# Binding the nucleotidyltransferase domain: which changes help?

The target is a nucleotidyltransferase domain-containing protein from Hyphomicrobiaceae.

Target sequence: MQRADVMHLIKKLEPSIRALGASSVYLFGSTARDEASESSDVDILVDRAAPERLGFPEFFELEELLETALGVDIDLVTREALHPVLKAEIEQTAIRVL

Starting binder sequence: SLEDIYKFFEEIIEDLEKISDDFSEELNDLKEELEELDEEGASEQAWFDLAFPLLNLARQIKKFSKGDDAEKVEDIIEKLKRKLLKFFEKKN

The two are predicted to dock like this:
């Protein structure tokens, strides 16, 4: 899936994403570099609107919402306990969508 | 129950340790945090705060795993997701 298509679909979902407790959504990895194949998982980083928002039910509901809208598997992550390699990839490639 | 979630997290960490040498330091850090929570009789929020790092780490381990190991980690992630939803679901 092309980066521009992913960004467009995520932007259409903004009200639903915010209702679940997310404040910022980023693409990273191969999708952010526009190098993803049609079967690639889409790597997404999400920030919480507040420390108490986006608990596990909302997090997994958000994951399902994005998978349904994008039609591909996604890897949804938050900033907790990121491995240094993944953290570096995010720093180098992340593109803010919301 | 808190005893059930402790045993569950302990099992998950141990299973991941069997698969990943590359993440052994991160897994050991989580194991130490788990032991500290058990010793102190930690609140549900404290267990919640351990669960997100564990999920993130499992997904990272899967990303760097291949073949049968990646499938094993995927099974572990599914067990973790099911348990977290059940244990932390909101009551209405």
């Amino acid at each position: 899936m092309q980066r521009a298509d992913v960004m467009h679909l995520i932007k259409k979902l903004e009200p639903s994403i915010r209702a679940l407790g997310a404040s910022s959504v980023y693409l990273f990895g191969s999708t952010a570099r526009d190098e993803a194949s049609e079967s690639s998982d889409v790597d997404i980083l999400v920030d919480r609107a507040a420390p108490e928002r986006l608990g596990f039910p909302e997090f997994f509901e958000l994951e399902e919402l994005l998978e349904t809208a994008l039609g591909v598997d996604i890897d949804l992550v938050t900033r907790e306990a990121l491995h240094p390699v993944l953290k570096a990839e995010i720093e180098q490639t992340a593109i803010r969508v919301l | 129950s808190l005893e059930d979630i402790y045993k569950f997290f302990e099992e998950i960490i141990e299973d991941l340790e069997k698969i990943s040498d590359d993440f052994s330091e991160e897994l050991n850090d989580l194991k130490e945090e788990l032991e500290e929570l058990d010793e102190e009789g930690a609140s549900e929020q404290a267990w919640f705060d351990l669960a997100f790092p564990l999920l993130n780490l499992a997904r990272q381990i899967k990303k760097f795993s291949k073949g049968d190991d990646a499938e094993k980690v995927e099974d572990i992630i599914e067990k973790l997701k099911r348990k977290l939803l059940k244990f932390f679901e909101k009551k209405n």

Every structure and every change in binding discussed here was computed, not measured at the bench.

1. Should Q60H, L84V and L85Q, made together in the starting design, be avoided? Position 60 is in the binder's helix 3, the other two in helix 4.
Result: Not necessarily; the trio is predicted to be neutral, so the starting design stays the best design so far. Q60's side chain hydrogen-bonds to the backbone of the target's A81 and H83; H60 loses those bonds and rests against V85 and L86. V84 keeps F56 and adds F60, while Q85 keeps F60 but loses P57. Perhaps the gains offset the losses, but the three effects can't be separated.

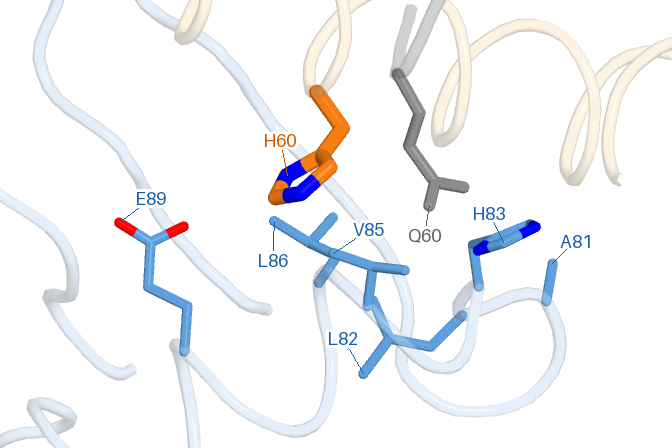
Close-up of Q60H near the target's A81, H83, V85 and L86, with the old side chain gray, the new one orange and the target's residues blue. These views use one predicted model apiece and draw its polar contacts as dashes; the text follows the consensus of the predictions, so the two can differ.

2. Would A51G plus N56H, both in helix 3, likely compromise the hold of the binder on the target?
Result: Unlikely; the hold would probably tighten, and by a large margin. Both changes are carried forward. N56 hydrogen-bonds to the target's T78 and to the backbone of T78 and E80. H56 gives those up and settles against V77 and A81. G51 nearly loses A51's contact with F56. The whole binder also shifts, and its D49 now forms a salt bridge with the target's R48, though it sits near the like-charged E80. The pair was tried together, so neither change can claim the credit.

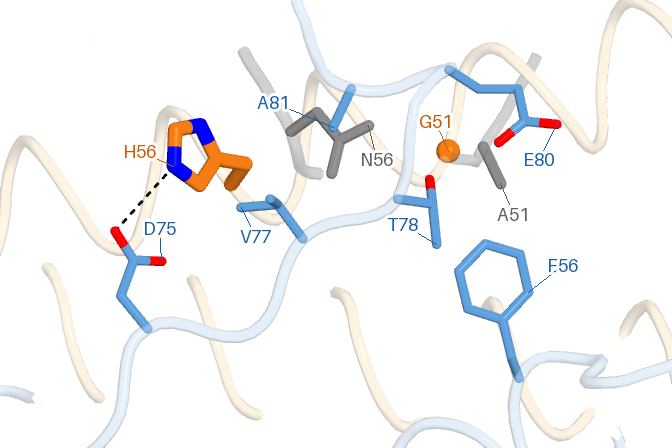
Close-up of N56H and A51G near the target's F56, V77, T78, E80 and A81.

3. Could you describe how the F48N, L85F mutant fares against the best design so far? One change is in helix 3, the other in helix 4.
Result: It is predicted to fare about equally, and neither change is kept. F48 touches the target's R48, G55 and F56; the smaller, polar N48 keeps only F56. F85 holds P57 and F60 but lets go of F56. Meanwhile the binder's F52 picks up R48, which may make up part of the loss.

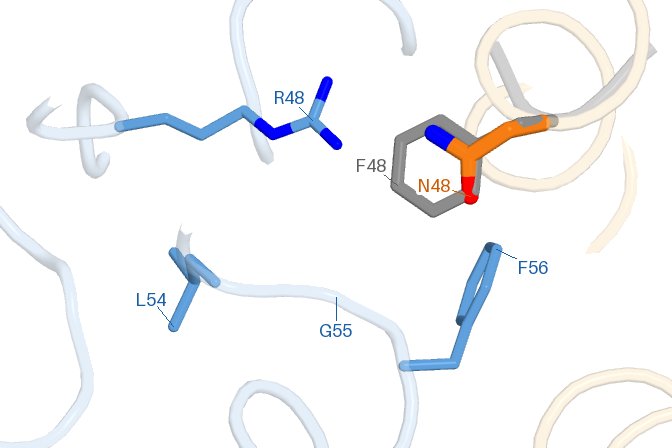
Close-up of F48N near the target's R48, L54, G55 and F56.

4. Should P53Y, L84W and L85M be avoided as a set? The first is in helix 3, the others in helix 4.
Result: Yes, binding is predicted to drop sharply, and the best design so far stands. Before the changes, P53 touches the target's E80 and A81, L84 touches F56, and L85 reaches F56, P57 and F60. The mutant has no reliably predicted placement, so its new contacts can't be read. Two of the new side chains, Y53 and W84, are much bulkier and may not fit, but the set doesn't show which change does the harm.

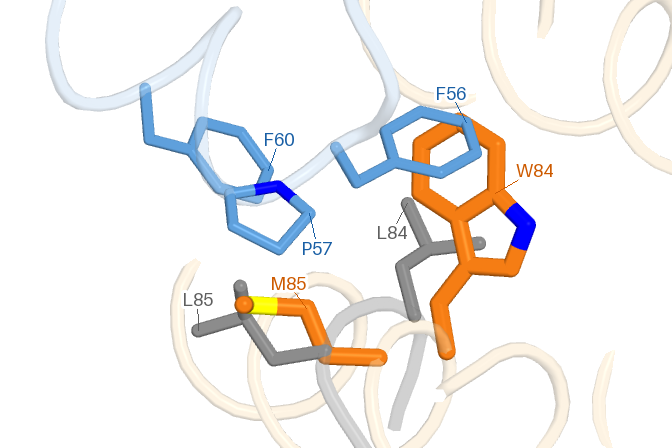
Close-up of L84W and L85M near the target's F56, P57 and F60, with the mutant laid onto the earlier design's pose.

5. Would E33R, in helix 2, likely compromise the hold of the binder on the target?
Result: Unlikely; the hold would probably tighten, and R33 is carried forward. Neither E33 nor R33 has a steady contact with the target. The one recorded gain is elsewhere, where the binder's F52 now touches the target's E80. The change swaps a negative charge for a positive one, but the contacts don't explain how that would help.

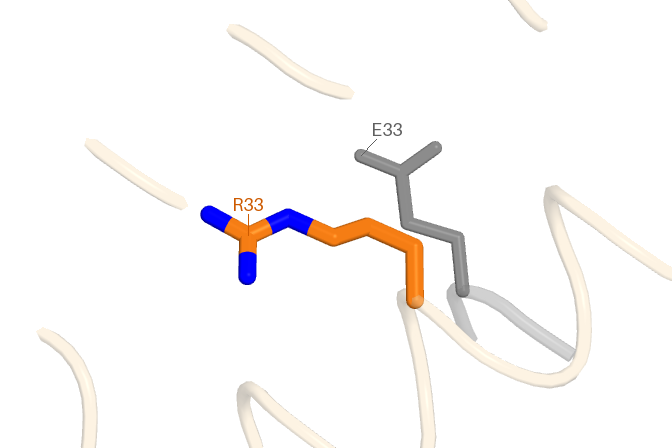
Close-up of E33R, with no target residue close enough to be drawn.

6. How, does the K90R mutant fare against the best design so far? Position 90 is in the loop at the binder's tail end.
Result: About equally, by prediction, so K90 stays. K90 makes only slight contact with the target's E58, and R90 makes no steady contact at all. Both side chains are positively charged, and with so little contact to lose, a flat outcome is unsurprising.

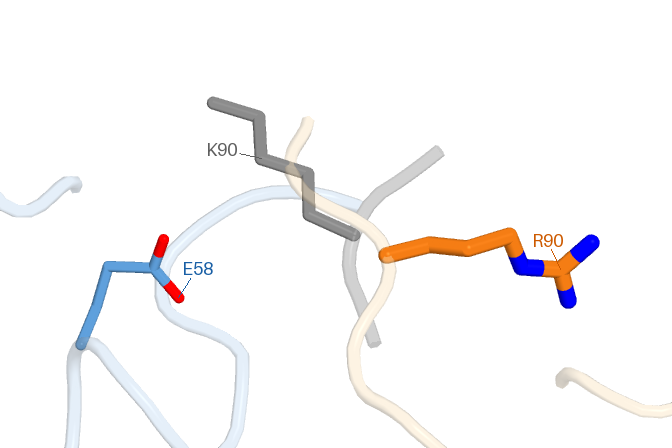
Close-up of K90R near the target's E58.

7. Should F48Y, in helix 3, be avoided when paired with L85F, in helix 4?
Result: Yes, binding is predicted to drop, and neither change is kept. F48 touches the target's R48, G55 and F56, while Y48 has only a faint contact with F56. F85 keeps P57 and F60 but loses F56. H56 gains L86, evidently not enough to compensate. Tyrosine's added hydroxyl may suit this greasy contact poorly, though the pairing leaves that uncertain.

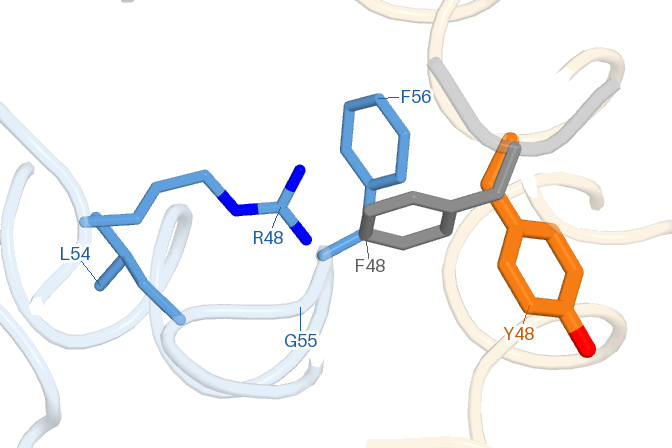
Close-up of F48Y near the target's R48, L54, G55 and F56.

8. Would F48M, tried alone, likely compromise the hold of the binder on the target?
Result: Unlikely; the hold probably stays the same, and F48 remains in the best design so far. M48 keeps the target's G55 and F56 and gives up only R48. Methionine is also hydrophobic, which may be why it passes here.

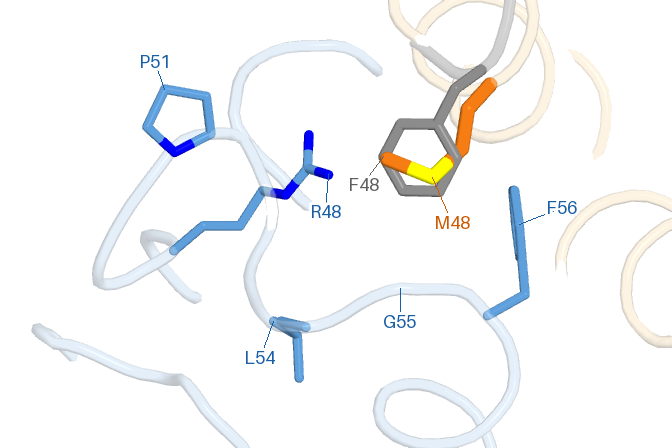
Close-up of F48M near the target's R48, P51, L54, G55 and F56.

9. How does the mutant with E44Q, D49N and K91Q fare against the best design so far? Positions 44 and 49 are in helix 3, and 91 is in the tail loop.
Result: It is predicted to fare better, and all three changes are carried forward. D49 pairs with the target's R48 but crowds the negative E80; N49 gives up that salt bridge and touches E80 only lightly. Q91's side chain hydrogen-bonds to the backbone of E52, and Q44 lightly meets P51 and E52. Elsewhere, Q45 gains a hydrogen bond to E80, F48 reaches E80 and L55 reaches F59, while L85 loses F56. Removing negative charge near E80 may help, but this trio can't prove it.

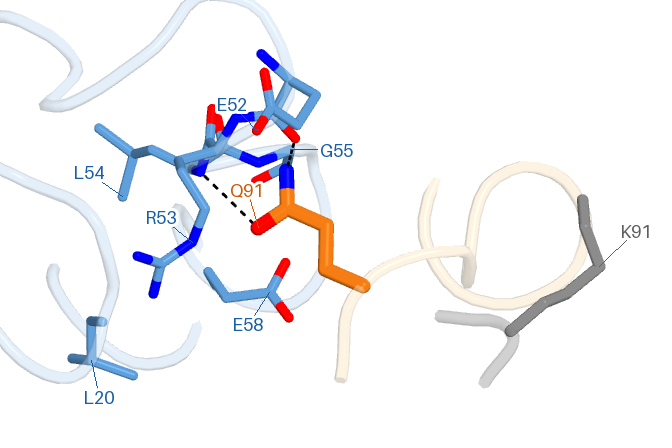
Close-up of K91Q near the target's E52, R53, L54 and G55, with the old binder laid onto the new pose.

10. Should S20T and E89P, both in loops, be avoided?
Result: No, the pair is predicted to boost binding, and both changes are carried forward. Yet the listed contacts hardly move. Position 20 has no steady contact before or after, and position 89 brushes the target's P57 either way. The contacts don't explain the gain, nor say which change brings it.

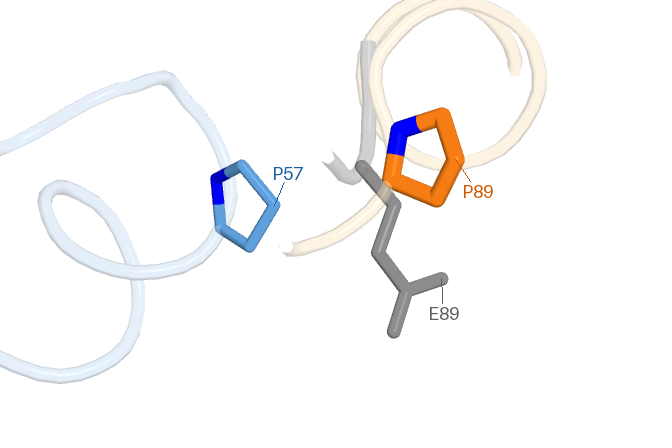
Close-up of E89P near the target's P57.

11. Would P53A plus L55F, both in helix 3, likely compromise the hold of the binder on the target?
Result: Yes, likely compromising it, so P53 and L55 stay. P53 touches the target's E80 and A81; the smaller A53 keeps only a trace of E80. F55 holds the same F59 and F60 as L55 did. Elsewhere, Q45 trades its hydrogen bond to E80 for one to P51's backbone, F48 loses E80, and K63 loses its salt bridge with D41. F52 gains R48 and H56 gains F59. The lost contacts around E80 may matter, but the two changes remain entangled.

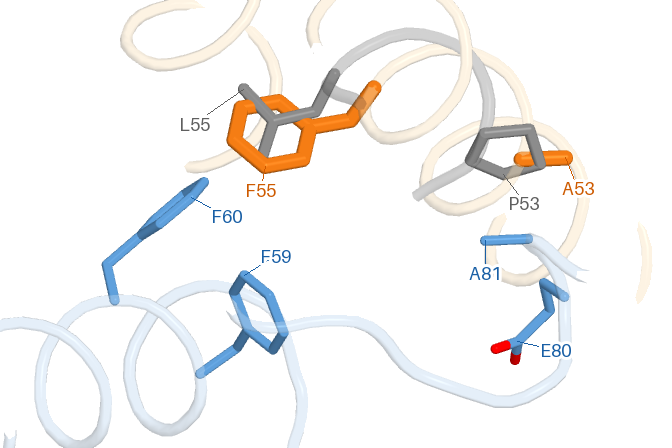
Close-up of L55F and P53A near the target's F59, F60, E80 and A81.

12. How does the F48Y, F88L mutant fare against the best design so far? Position 88 is in the tail loop.
Result: It is predicted to fare worse, and both phenylalanines stay. This time Y48 keeps every contact F48 had, with the target's R48, G55, F56 and E80. L88, however, loses F88's contact with F56, and nearby K90 loses both P57 and its salt bridge with E61. Losing an aromatic contact in the tail may contribute, but Y48 can't be cleared.

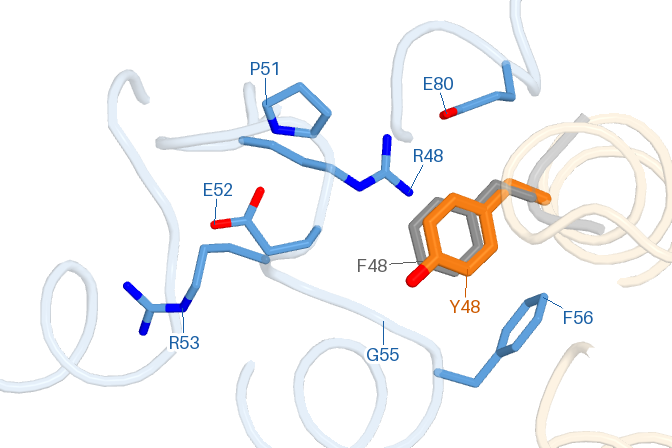
Close-up of F48Y near the target's R48, G55, F56 and E80.

13. Should W47S, K63H and K81M be avoided together? The first two are in helix 3, the last in helix 4.
Result: Yes, binding is predicted to drop sharply, and none is kept. W47's slight touch on the target's F56 disappears. K63's salt bridge with D41 goes too, and H63 finds no steady partner. M81 still meets F60, as K81 did. Elsewhere, Q45 and F48 lose E80 and L55 loses F59, while F52 gains R48. The missing charge pair is a plausible part of the cost, not a proven cause.

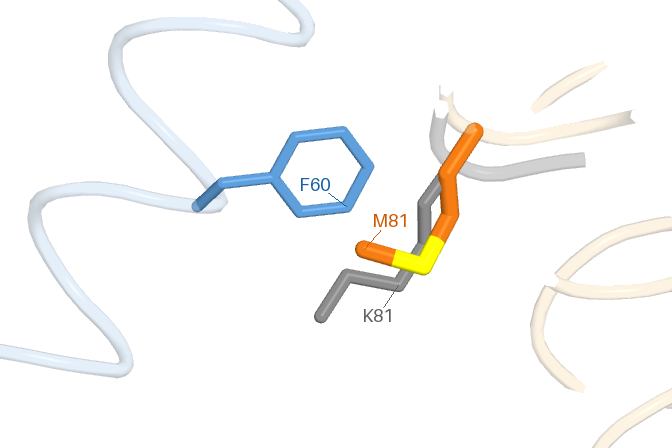
Close-up of K81M near the target's F60.

14. Would F52I, alone in helix 3, likely compromise the hold of the binder on the target?
Result: Yes, likely compromising it, so F52 stays. F52 touches the target's F56, F59, T78 and E80; I52 keeps the two phenylalanines and gains A81, but loses T78 and E80. Q45, F48 and P53 also lose E80, despite new contacts from Q45 to P51 and from F48 to L54 and F59. Isoleucine is smaller and not aromatic, so it probably fills this site less well.

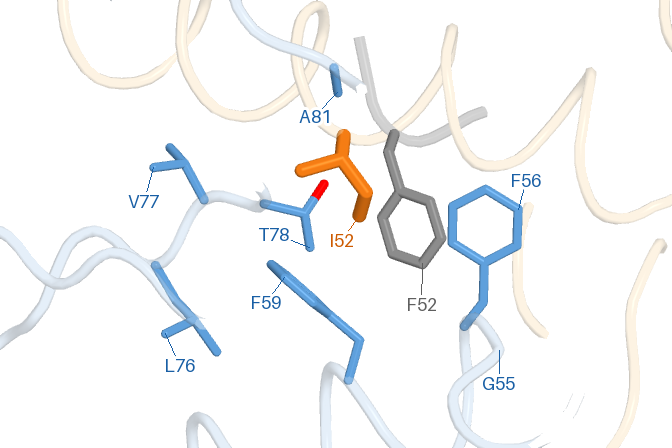
Close-up of F52I near the target's F56, F59, T78 and A81.

15. How does the mutant with F23Y and K90R, both in loops, fare against the best design so far?
Result: About equally, by prediction, and neither change is kept. Position 23 has no steady contact either way. K90 touches the target's P57 and pairs with E61; R90 keeps both and adds E58. Since both side chains carry a positive charge, arginine seems an acceptable stand-in.

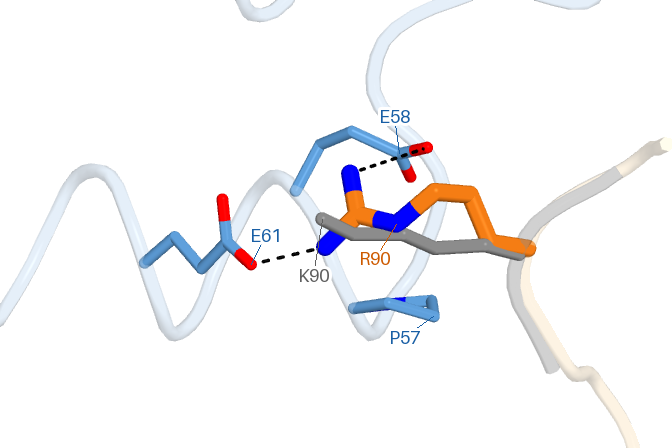
Close-up of K90R near the target's P57, E58 and E61.

16. Should F52M and R59Q, both in helix 3, be avoided?
Result: Yes, binding is predicted to drop, and both original residues stay. M52 keeps the target's F56 and F59 but loses T78 and E80. Q59 has no charge, so R59's salt bridge with E63 is gone, leaving a faint touch. K81 picks up a salt bridge with E63, and Q45 a hydrogen bond to R48, without rescuing the mutant. Either change could be responsible.

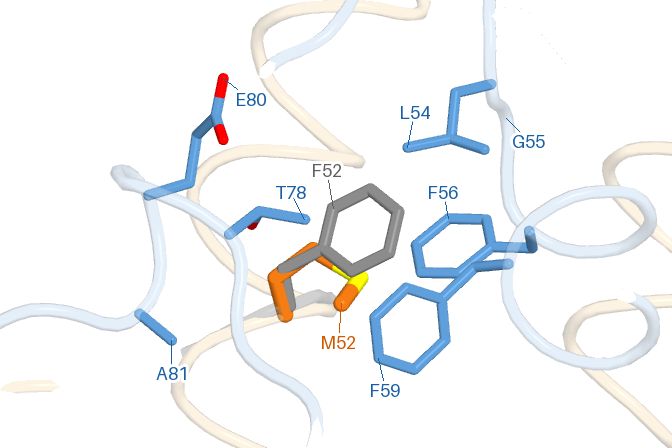
Close-up of F52M near the target's F56, F59, T78 and E80.

17. Would G51L, in helix 3, likely compromise the hold of the binder on the target?
Result: Unlikely; the hold probably stays the same, and G51 is retained. L51 makes a fuller contact with the target's F56 than G51 does, but F52 loses E80 and L84 loses F60. The larger hydrophobic side chain seems to gain in one spot what is lost nearby.

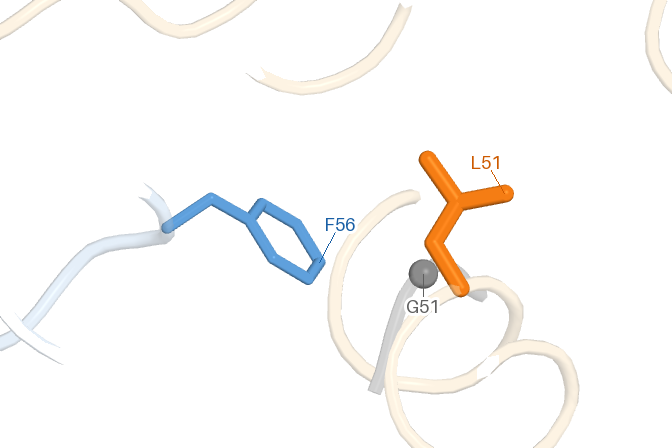
Close-up of G51L near the target's F56.

18. And how does N49D, which restores the earlier aspartate in helix 3, fare against the best design so far?
Result: It is predicted to fare worse, so N49 stays. D49 sits against the target's E80, negative beside negative, where N49 touches it only lightly. Q45, F48 and F52 all lose their contacts with E80, though F52 gains R48 and L85 gains F56. Repulsion between like charges is the likely reason, and here the change stands alone.

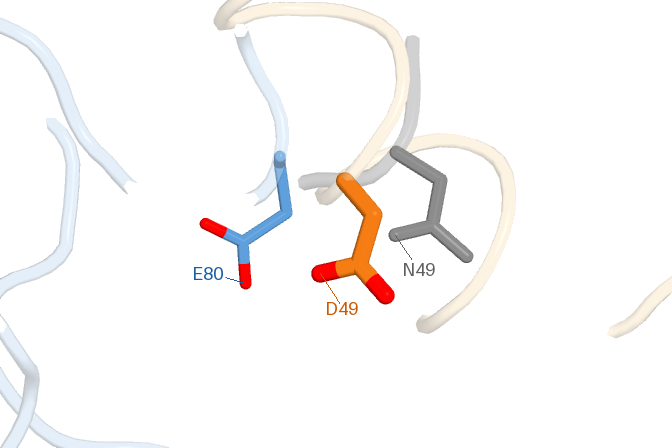
Close-up of N49D near the target's E80.

The overall best is the design carrying A51G, N56H, E33R, E44Q, D49N, K91Q, S20T and E89P, predicted to bind far better than the start.

Final binder sequence: SLEDIYKFFEEIIEDLEKITDDFSEELNDLKERLEELDEEGASQQAWFNLGFPLLHLARQIKKFSKGDDAEKVEDIIEKLKRKLLKFFPKQN

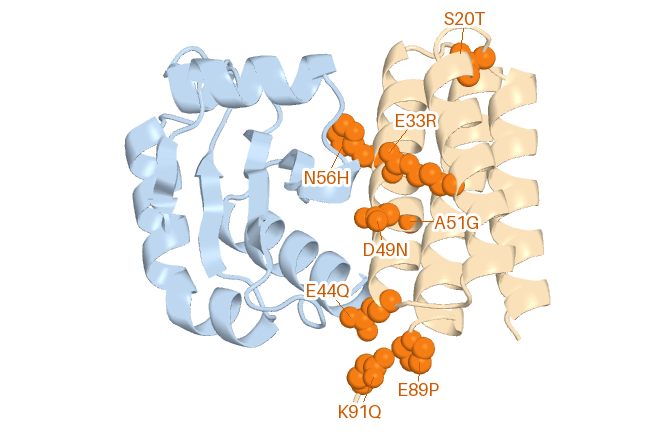
The whole final complex, with the target pale blue, the binder pale orange and the side chains that differ from the start shown as orange spheres.

What, then, does this target want from a binder? The predictions favor a helix 3 that carries most of the interface, backed by helix 4 and the tail loop. At position 52, keep phenylalanine against the target's F56 and F59: isoleucine alone is predicted to weaken binding, and methionine does no better in company. Position 48 wants a hydrophobic side chain; methionine passes, asparagine passes in a pair, and tyrosine appears only in weaker pairs. Near E80, avoid negative charge: N49 is favored over D49.

Positive charge suits R59, K63 and K90, which face the acidic E63, D41 and E61, though the losses at 59 and 63 came in combinations. At 90, lysine and arginine look interchangeable. Keep P53, L84 and L85 as a cautious default: bulky swaps at 53 and 84 came in a failing set, while milder ones at 84 and 85 were tolerated in company. H56 belongs to the most improved pair, but its own share is unknown. And the gains with R33, and with T20 and P89, are a reminder that contacts don't explain everything.